The target is an AlpA family transcriptional regulator from Sphingomonadales.

Target sequence: MSTASTPAPGRLLKMKDVERETSLHRATIYRRIAADEFPRPRPIGGGRVAWLESDIEAWKADVLANAN

Starting nanobody binder, numbered sequentially along the chain: EVQLVESGGGLVQPGGSLRLSCAASGRPVYLSSMAWYRQAPGKGRELVAGISMNDKTEYADSVKGRFTISRDNAKNTLYLQMNSLRPEDTAVYYCVAGKIGRGIRKLSDESSFDYWGQGTLVTVSS

Computed backbone of the complex, before any changes:
């Protein structure tokens, strides 16, 4: 059984965690989500959302690849 | 590293069907806008079908009603179901994906896509 095609999900992150991890203000994060420029959060029940840590790490990898 | 590997191409008679698959690795298929492009002999590349991160789809006029793009997040695979195939659908079909940080301008603009598969040949001939 292979699970190698995607990374393990990691933690569930709330907006404050994502702001800390990315150094982006929440208004920028929302604007980028609307423009398909940033990972979307997942519904987690009770009307709440969270990001998978692995999705944020993938975004970081793209940022670092472009910084050269 | 993102890798895209197409399969499912082949020779088919007019009116036939094929399903193309694109196995992705390196990141989930839902984190990128993805698309199928094709290139017929002697022609440029053109968008066939695309799917954005919000699951909005776009199709070339020539394939609307005949082709369906979809993805399976559990298998990390993008599909193109091609029905009612015509000789003018003969081409090399490419699976393509953009980087997350680039943003998406237009699915029909091939410069929006950073990762390209090697392509799979579809030939529609009697």
């Amino acid at each position: 059984m292979s699970t190698a095609s995607t990374p393990a999900p990691g933690r569930l992150l709330k907006m404050k965690d994502v702001e800390r991890e990315t150094s982006l203000h929440r208004a920028t994060i929302y604007r980028r989500i609307a423009a398909d420029e940033f990972p979307r959060p997942r519904p987690i029940g009770g009307g709440r959302v969270a990001w998978l840590e692995s999705d944020i790490e993938a975004w970081k990898a793209d940022v670092l690849a472009n910084a050269n | 590293e993102v890798q895209l590997v197409e399969s499912g191409g082949g020779l088919v008679q007019p009116g036939g069907s094929l399903r193309l698959s694109c196995a992705a690795s390196g990141r989930p298929v839902y984190l990128s806008s993805m698309a199928w492009y094709r290139q017929a002999p002697g022609k440029g590349r053109e968008l066939v079908a695309g799917i954005s991160m919000n699951d909005k789809t776009e199709y070339a006029d020539s394939v609307k009603g005949r082709f369906t793009i979809s993805r399976d997040n559990a298998k990390n695979t993008l599909y193109l179901q091609m029905n009612s195939l015509r000789p003018e659908d003969t081409a090399v079909y490419y699976c393509v994906a953009g980087k997350i940080g680039r943003g998406i301008r237009k699915l029909s603009d091939e410069s929006s896509f950073d990762y390209w598969g090697q392509g799979t040949l579809v030939t529609v001939s009697s």

Nothing here is measured in a lab: the structures and the effect of every edit are computed predictions.

Problem: Judge the Asn54→Ser/Ile100→Pro variant of the nanobody: does predicted binding to the target drop?

Solution: Yes, it drops, and the starting design remains the parent sequence. Asn54 in CDR2 only grazes the target, but Ile100 in CDR3 rests against target Pro39, Ala58, Trp59 and Asp62, with a backbone hydrogen bond to Asp62. Proline lacks a backbone NH and could disrupt this arrangement, though the variant yields no reliable pose to check.

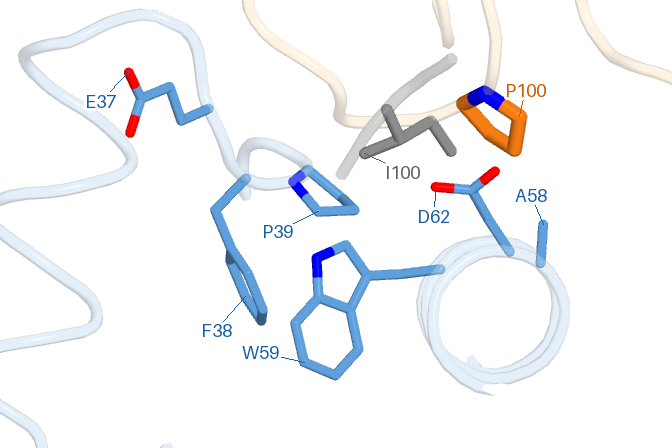
Ile100→Pro is shown with the old side chain in gray, the new one in orange and target residues, including Pro39, Trp59 and Asp62, in blue. Dashes in these pictures mark polar contacts in a single prediction; the discussion ignores those that don't recur across predictions.

Problem: Is Ile100→Asn/Gly101→Lys expected to increase the binder's affinity for the target?

Solution: No; a decrease is expected. Asparagine puts a polar amide where isoleucine meets target Pro39 and Trp59, while lysine adds bulk where glycine skims target Glu37 and Asp62. Lost hydrophobic packing is plausible, but the pose is uncertain and either CDR3 edit could be responsible.

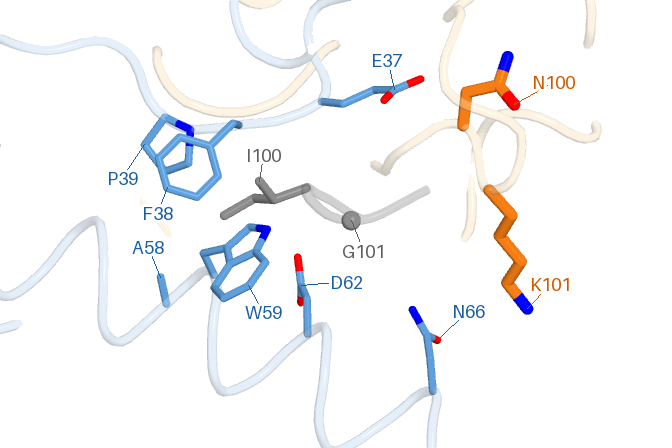
Ile100→Asn/Gly101→Lys is laid onto the parent's pose beside target Glu37, Pro39, Trp59 and Asp62.

Problem: Claim: the Arg27→Tyr/Lys99→Val variant is a better predicted binder than the parent sequence. Agree or disagree?

Solution: Disagree; it is predicted to bind worse. In the parent, CDR1's Arg27 forms a salt bridge with target Asp62, and CDR3's Lys99 lies against that aspartate and hydrogen-bonds to target Asn66. The variant cannot be placed reliably, but removing two positive charges beside an acidic residue probably hurts.

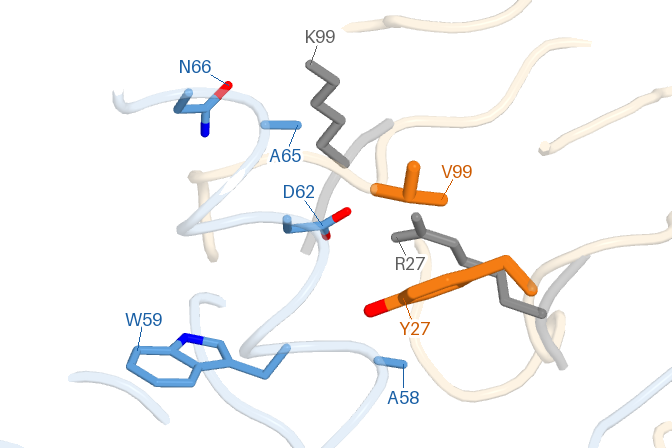
Arg27→Tyr/Lys99→Val is overlaid on the parent's pose near target Asp62, Ala65 and Asn66.

Problem: Does Gly26→Leu/Leu31→Tyr strengthen modelled binding to the target?

Solution: No, modelled binding gets weaker. In CDR1, Gly26 brushes target Ser5, and Leu31 sits against target Pro39 and Asp55. Both replacements are larger and may crowd the interface or reshape the loop, although no dependable pose shows which.

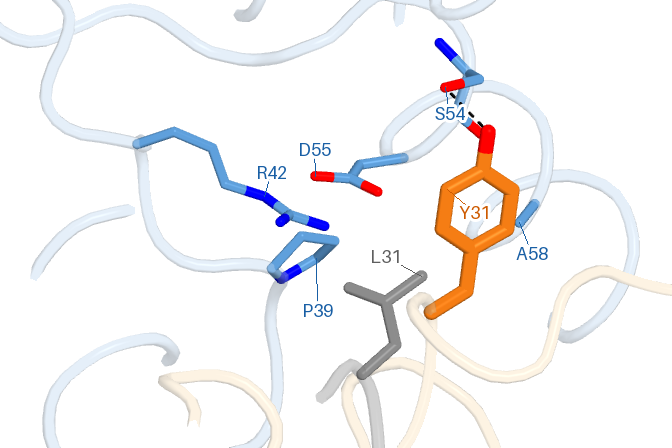
Leu31→Tyr appears with target Pro39, Arg42, Asp55 and Ala58.

Problem: Is the Tyr30→Ser/Ile100→Leu variant predicted to bind the target more strongly?

Solution: No, it is predicted to bind more weakly. Tyr30 in CDR1 lies against target Arg42 and Asp55 and hydrogen-bonds to both, a reach that serine probably cannot match. Leucine keeps position 100 hydrophobic but changes its branching. The new contacts are uncertain, and the two effects are not separated.

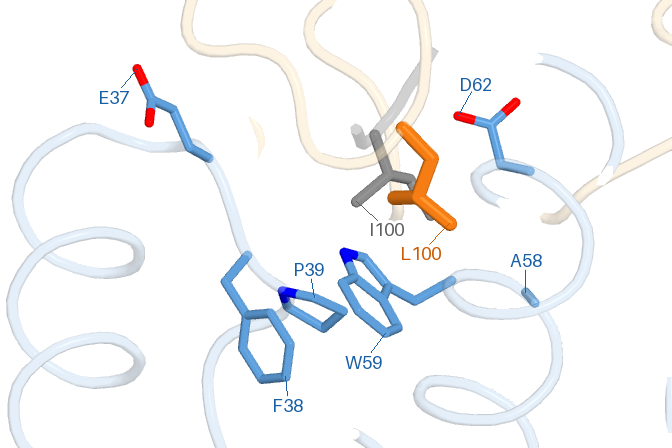
Ile100→Leu is drawn among target Pro39, Ala58, Trp59 and Asp62.

Problem: Judge the Lys99→Arg/Gly101→Arg variant: does computed binding drop?

Solution: No, it climbs, and this variant becomes the parent sequence. Arg99 trades lysine's hydrogen bond to target Asn66 for a salt bridge with target Asp62 and a hydrogen bond to its backbone. Arg101, replacing a glycine with only glancing contacts, bonds to Asp62 through its own backbone and leans on target Val63. Binder Tyr30 loses its packing against target Arg42. Long, positive side chains seem to suit this part of the target helix, though the credit belongs to the pair.

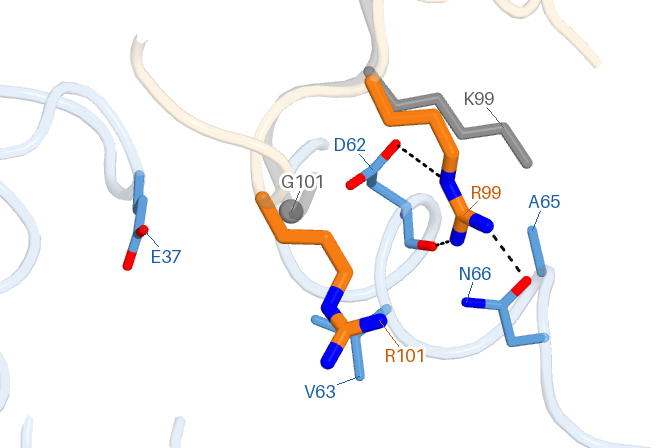
Lys99→Arg/Gly101→Arg is shown beside target Asp62, Val63, Ala65 and Asn66.

Problem: Is Asn54→Ser expected to increase affinity for the target?

Solution: No; essentially no change is expected, and the parent sequence stays. Asn54 has no stable target contact here, whereas serine hydrogen-bonds to target Asp36. Binder Pro28 and Tyr30 also gain packing against target Thr6 and Arg42, respectively. These added contacts do not explain the level result.

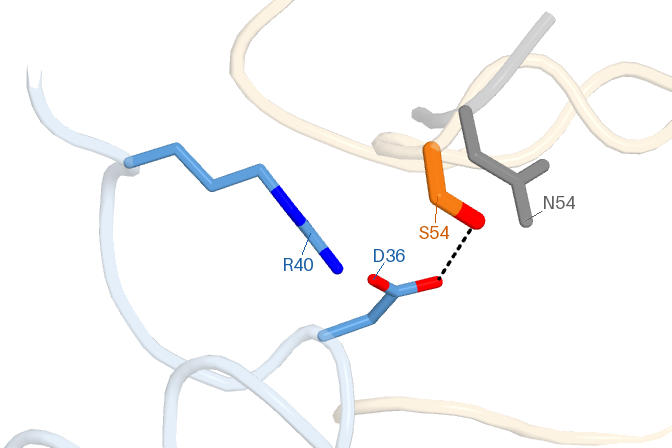
Asn54→Ser appears next to target Asp36 and Arg40.

Problem: Claim: the Ile104→Tyr variant is a better predicted binder than the parent sequence. Agree or disagree?

Solution: Agree; it is predicted to bind far better and becomes the parent sequence. Ile104 in CDR3 touches target Ala35 and Asp36 and shares a backbone hydrogen bond with Ala35, yet tyrosine makes no lasting target contact.

Instead, the pose shifts. Binder Gly26 gains a backbone hydrogen bond with target Ser5, binder Pro28 meets target Thr6, and binder Ile100 exchanges target Ala58 for Glu37. Binder Arg99 loses its salt bridge and hydrogen bond to target Asp62. Releasing the old contact may let the whole nanobody settle more favorably.

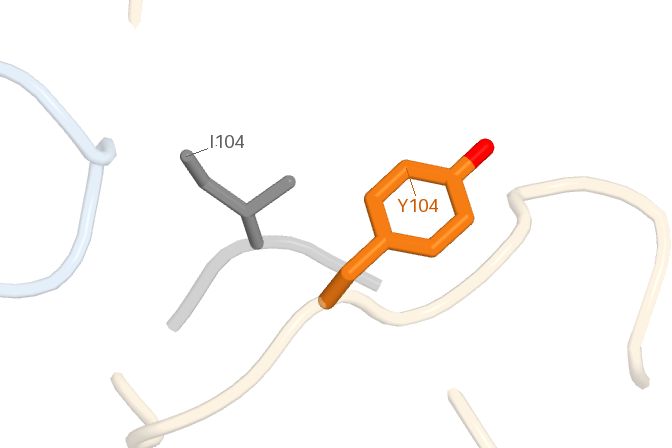
Ile104→Tyr is shown with the old binder laid onto the new pose and no target residue close enough to draw.

Problem: Does Asn54→Ser/Tyr104→Gly strengthen predicted binding?

Solution: Yes, it strengthens predicted binding, and both edits enter the parent sequence. Where Asn54 simply rests on target Asp36, serine hydrogen-bonds to it through both backbone and side chain, and binder Ser52 adds another bond. Gly104 only grazes target Glu37, so the tyrosine ring seems dispensable. Small hydroxyl groups suit a carboxylate, but Asn54→Ser alone is neutral in the earlier parent, so the gain may depend on Gly104 or the shifted pose.

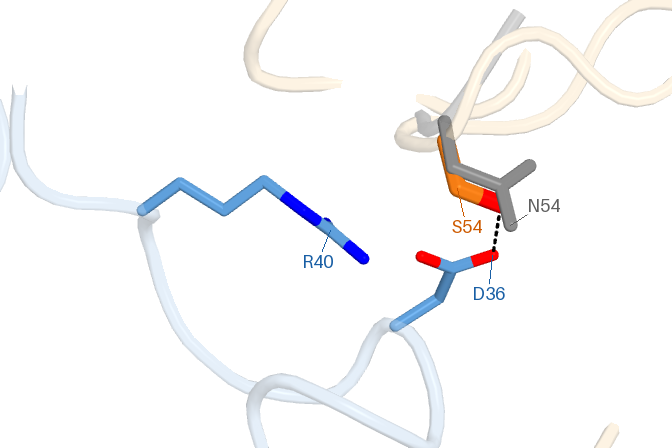
Asn54→Ser is drawn with target Asp36 and Arg40.

Problem: Is the Ser54→Trp/Arg102→Asp variant predicted to bind more strongly?

Solution: No, it is predicted to bind far more weakly, and no trustworthy pose emerges. Tryptophan replaces the small hydroxyl bonded to target Asp36 with a bulky ring system. Arg102 in CDR3 lies against target Arg32, despite their like charges, and forms a salt bridge with target Glu37, which aspartate would tend to repel. Either edit could be costly.

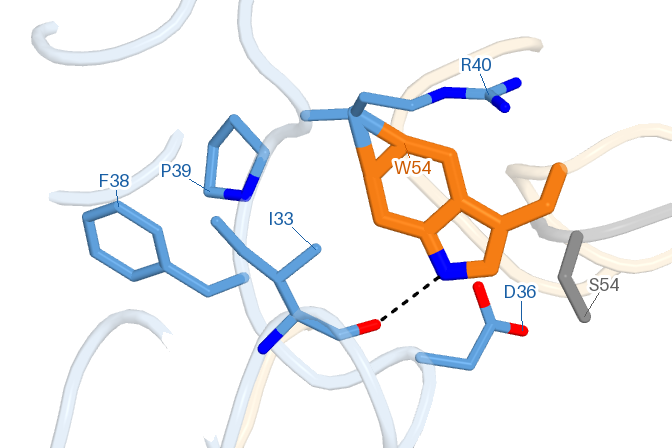
Ser54→Trp appears among target Ile33, Asp36, Phe38 and Arg40.

Problem: Judge the Arg27→Gln/Arg102→Glu variant: does predicted binding drop?

Solution: Yes, it drops sharply. The salt bridges from Arg27 to target Asp62 and from Arg102 to target Glu37 both dwindle to faint contacts. The pose shifts, bringing some new contacts but breaking those of binder Ser25, Gly26 and Pro28 with target Ser5 and Thr6. A more negative binder probably fits this acidic surface poorly.

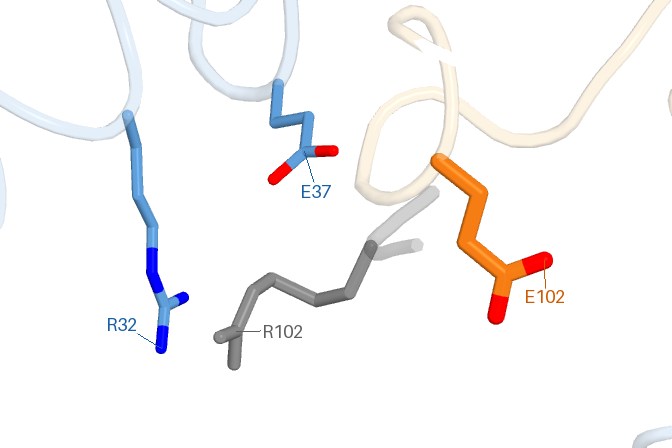
Arg102→Glu is shown near target Arg32 and Glu37.

Problem: Is Met53→His expected to increase the binder's affinity?

Solution: No; a decrease is expected. Histidine rests on target Asp36 as methionine does, but its CDR2 neighbors suffer: Ser52 loses its hydrogen bond to Asp36, and Ser54 loses its backbone bond. Flexible methionine may let the loop fit around the aspartate better than a rigid ring does.

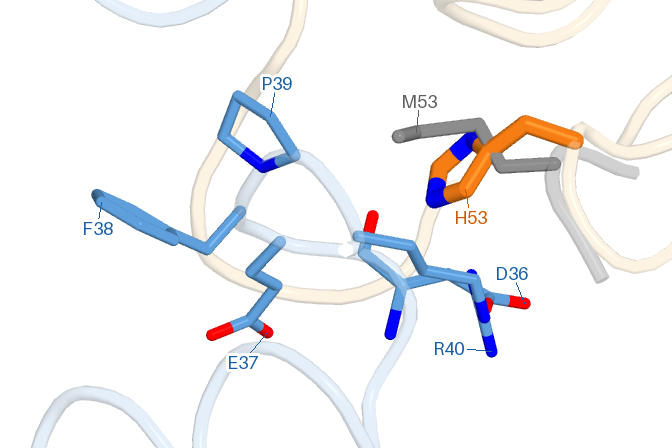
Met53→His is drawn beside target Asp36 through Arg40.

Problem: Claim: the Ile100→Leu/Arg101→Gly variant is a better predicted binder than the parent sequence. Agree or disagree?

Solution: Disagree; it is predicted to bind far worse. Leucine keeps target Trp59 and Asp62 and picks up Ala58, but lets go of Glu37, Pro39 and Asn66. Glycine gives up arginine's packing and hydrogen bond with target Asn66, and binder Arg102 loses target Arg32 and Glu37. The pair appears to loosen this whole stretch of CDR3.

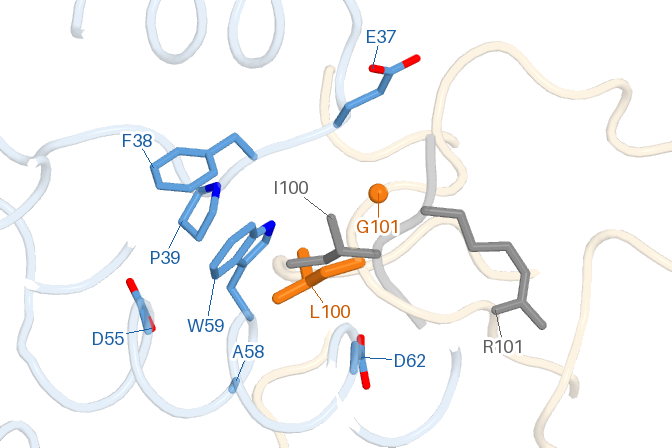
Ile100→Leu/Arg101→Gly appears with target Glu37, Pro39, Ala58, Trp59 and Asp62.

Problem: Does Arg101→Gly alone strengthen modelled binding?

Solution: No, modelled binding gets much weaker, so this edit could account for the preceding result by itself. Position 101 again loses target Asn66, and binder Ile100, though unedited, loses target Glu37 and its backbone bond to Asn66. Binder Arg99 moves its packing from target Ala65 to Asn66. Arg101 seems both to grip the helix and to position its neighbors.

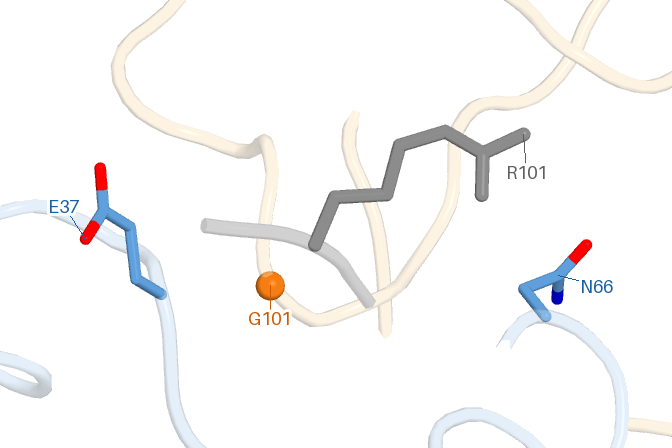
Arg101→Gly is shown with target Glu37 and Asn66.

Problem: Is the Arg101→Asn variant predicted to bind more strongly?

Solution: No, it is predicted to bind more weakly. Asparagine retains a hydrogen bond to target Asn66 and lies against target Asp62 and Val63, perhaps explaining why it costs less than glycine. Binder Ile100 gains target Ala58 but still loses Glu37 and its backbone bond to Asn66, suggesting that arginine's length or charge also matters.

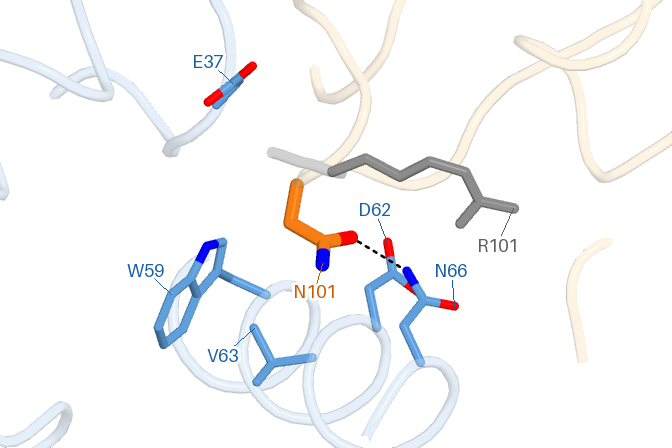
Arg101→Asn is drawn near target Glu37, Asp62, Val63 and Asn66.

Problem: Judge the Arg27→Ser/Arg102→Lys variant: does computed binding drop?

Solution: Yes, it drops. Neither new residue holds a steady contact, so their salt bridges to target Asp62 and Glu37 disappear, even though lysine is still positive. Binder Arg99 forms its own bridge to Asp62, but binder Ser25 and Gly26 release target Ser5. Charge alone apparently does not keep position 102 engaged, although the edit at 27 clouds the comparison.

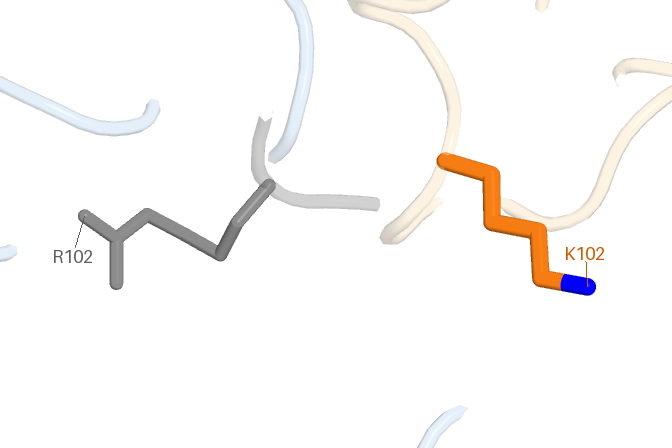
Arg102→Lys is shown with the old binder overlaid on the new pose and no target residue near enough to draw.

Problem: Is Gly26→Trp/Arg102→Trp expected to increase affinity?

Solution: No; a large decrease is expected. Trp26 loses glycine's backbone hydrogen bond with target Ser5, and Trp102 merely skims target Glu37 where arginine forms a salt bridge. In CDR2, Ser52 and the backbone of Ser54 also lose their bonds to target Asp36. One or both rings may be too bulky for the loops to sit closely.

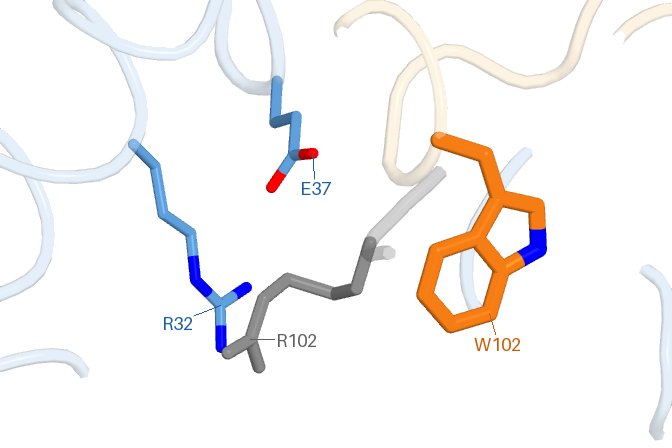
Arg102→Trp appears beside target Arg32 and Glu37.

Problem: Claim: the Ile100→Leu/Arg102→Thr variant is a better predicted binder than the parent sequence. Agree or disagree?

Solution: Disagree; it is predicted to be about equal, and the parent sequence stays. Leucine preserves isoleucine's contacts and adds target Phe38. Threonine still lies against target Arg32 and Glu37, though the salt bridge goes, as does binder Gly103's backbone bond to Glu37. Relief of the repulsion from Arg32, or leucine's extra packing, may offset those losses.

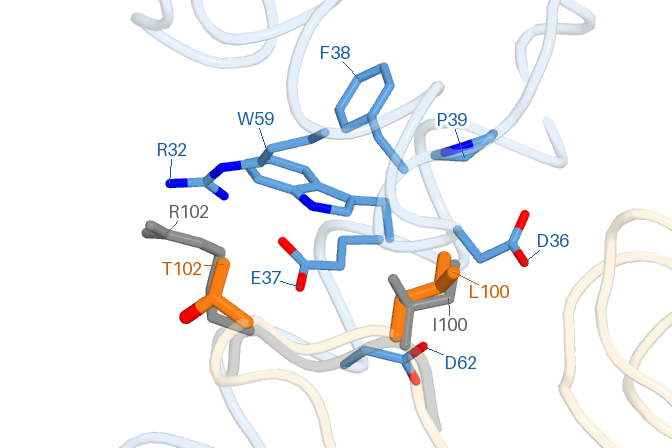
Ile100→Leu/Arg102→Thr is drawn with target Arg32, Glu37, Phe38, Trp59 and Asp62.

Problem: Does Met53→Trp/Arg99→Gln strengthen predicted binding?

Solution: No, predicted binding gets far weaker. In the parent, Met53 touches target Asp36, while Arg99 runs along target Asp62 and Ala65 and hydrogen-bonds to Asn66. Tryptophan may crowd CDR2, and glutamine is shorter than arginine and uncharged, but without a reliable pose the cause remains open.

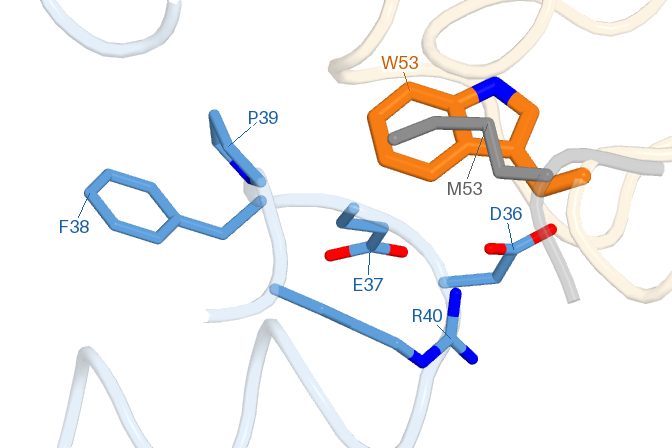
Met53→Trp is shown alongside target Asp36 through Arg40.

The best design in the series carries Asn54→Ser/Lys99→Arg/Gly101→Arg/Ile104→Gly. It is predicted to bind far better than the start, with a confidently modelled interface.

Its sequence: EVQLVESGGGLVQPGGSLRLSCAASGRPVYLSSMAWYRQAPGKGRELVAGISMSDKTEYADSVKGRFTISRDNAKNTLYLQMNSLRPEDTAVYYCVAGRIRRGGRKLSDESSFDYWGQGTLVTVSS

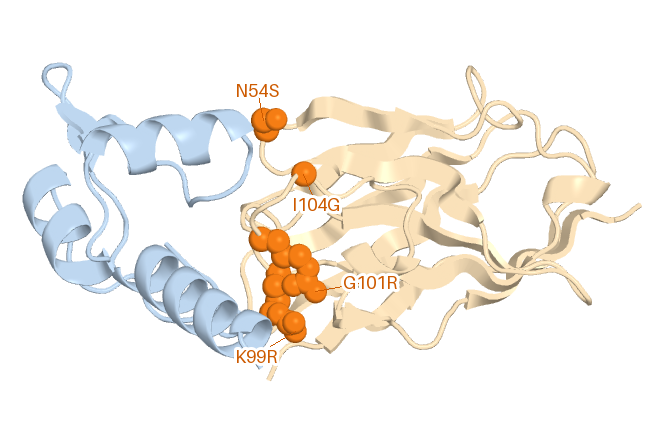
The whole final complex is shown with the target in pale blue, the binder in pale orange and the side chains that differ from the start as orange spheres.

The predictions favor a binder that meets the target's acidic Asp36, Glu37 and Asp62 with hydrogen-bond donors and positive charges, around a hydrophobic contact with target Pro39 and Trp59. In CDR3, that means arginine at 99, isoleucine at 100 and, on the clearest evidence, arginine at 101 against target Asn66. Arginine fits at 102, but its salt bridge appears dispensable, since threonine there with leucine at 100 does about as well. Position 104 fares better as a largely disengaged tyrosine or glycine than as isoleucine.

In CDR2, the favored arrangement is flexible Met53 between Ser52 and Ser54, all meeting target Asp36. In CDR1, the best design keeps Gly26 by target Ser5, Arg27 by target Asp62, and Tyr30 and Leu31 by target Asp55, though these are only ever edited in pairs.

The predictions argue directly against glycine or asparagine at binder position 101 and histidine at 53. With the lesser certainty of paired edits, they also discourage proline or asparagine at 100, acidic residues at 102, loss of positive charge at 27 or 99, and tryptophan at 26, 53, 54 or 102.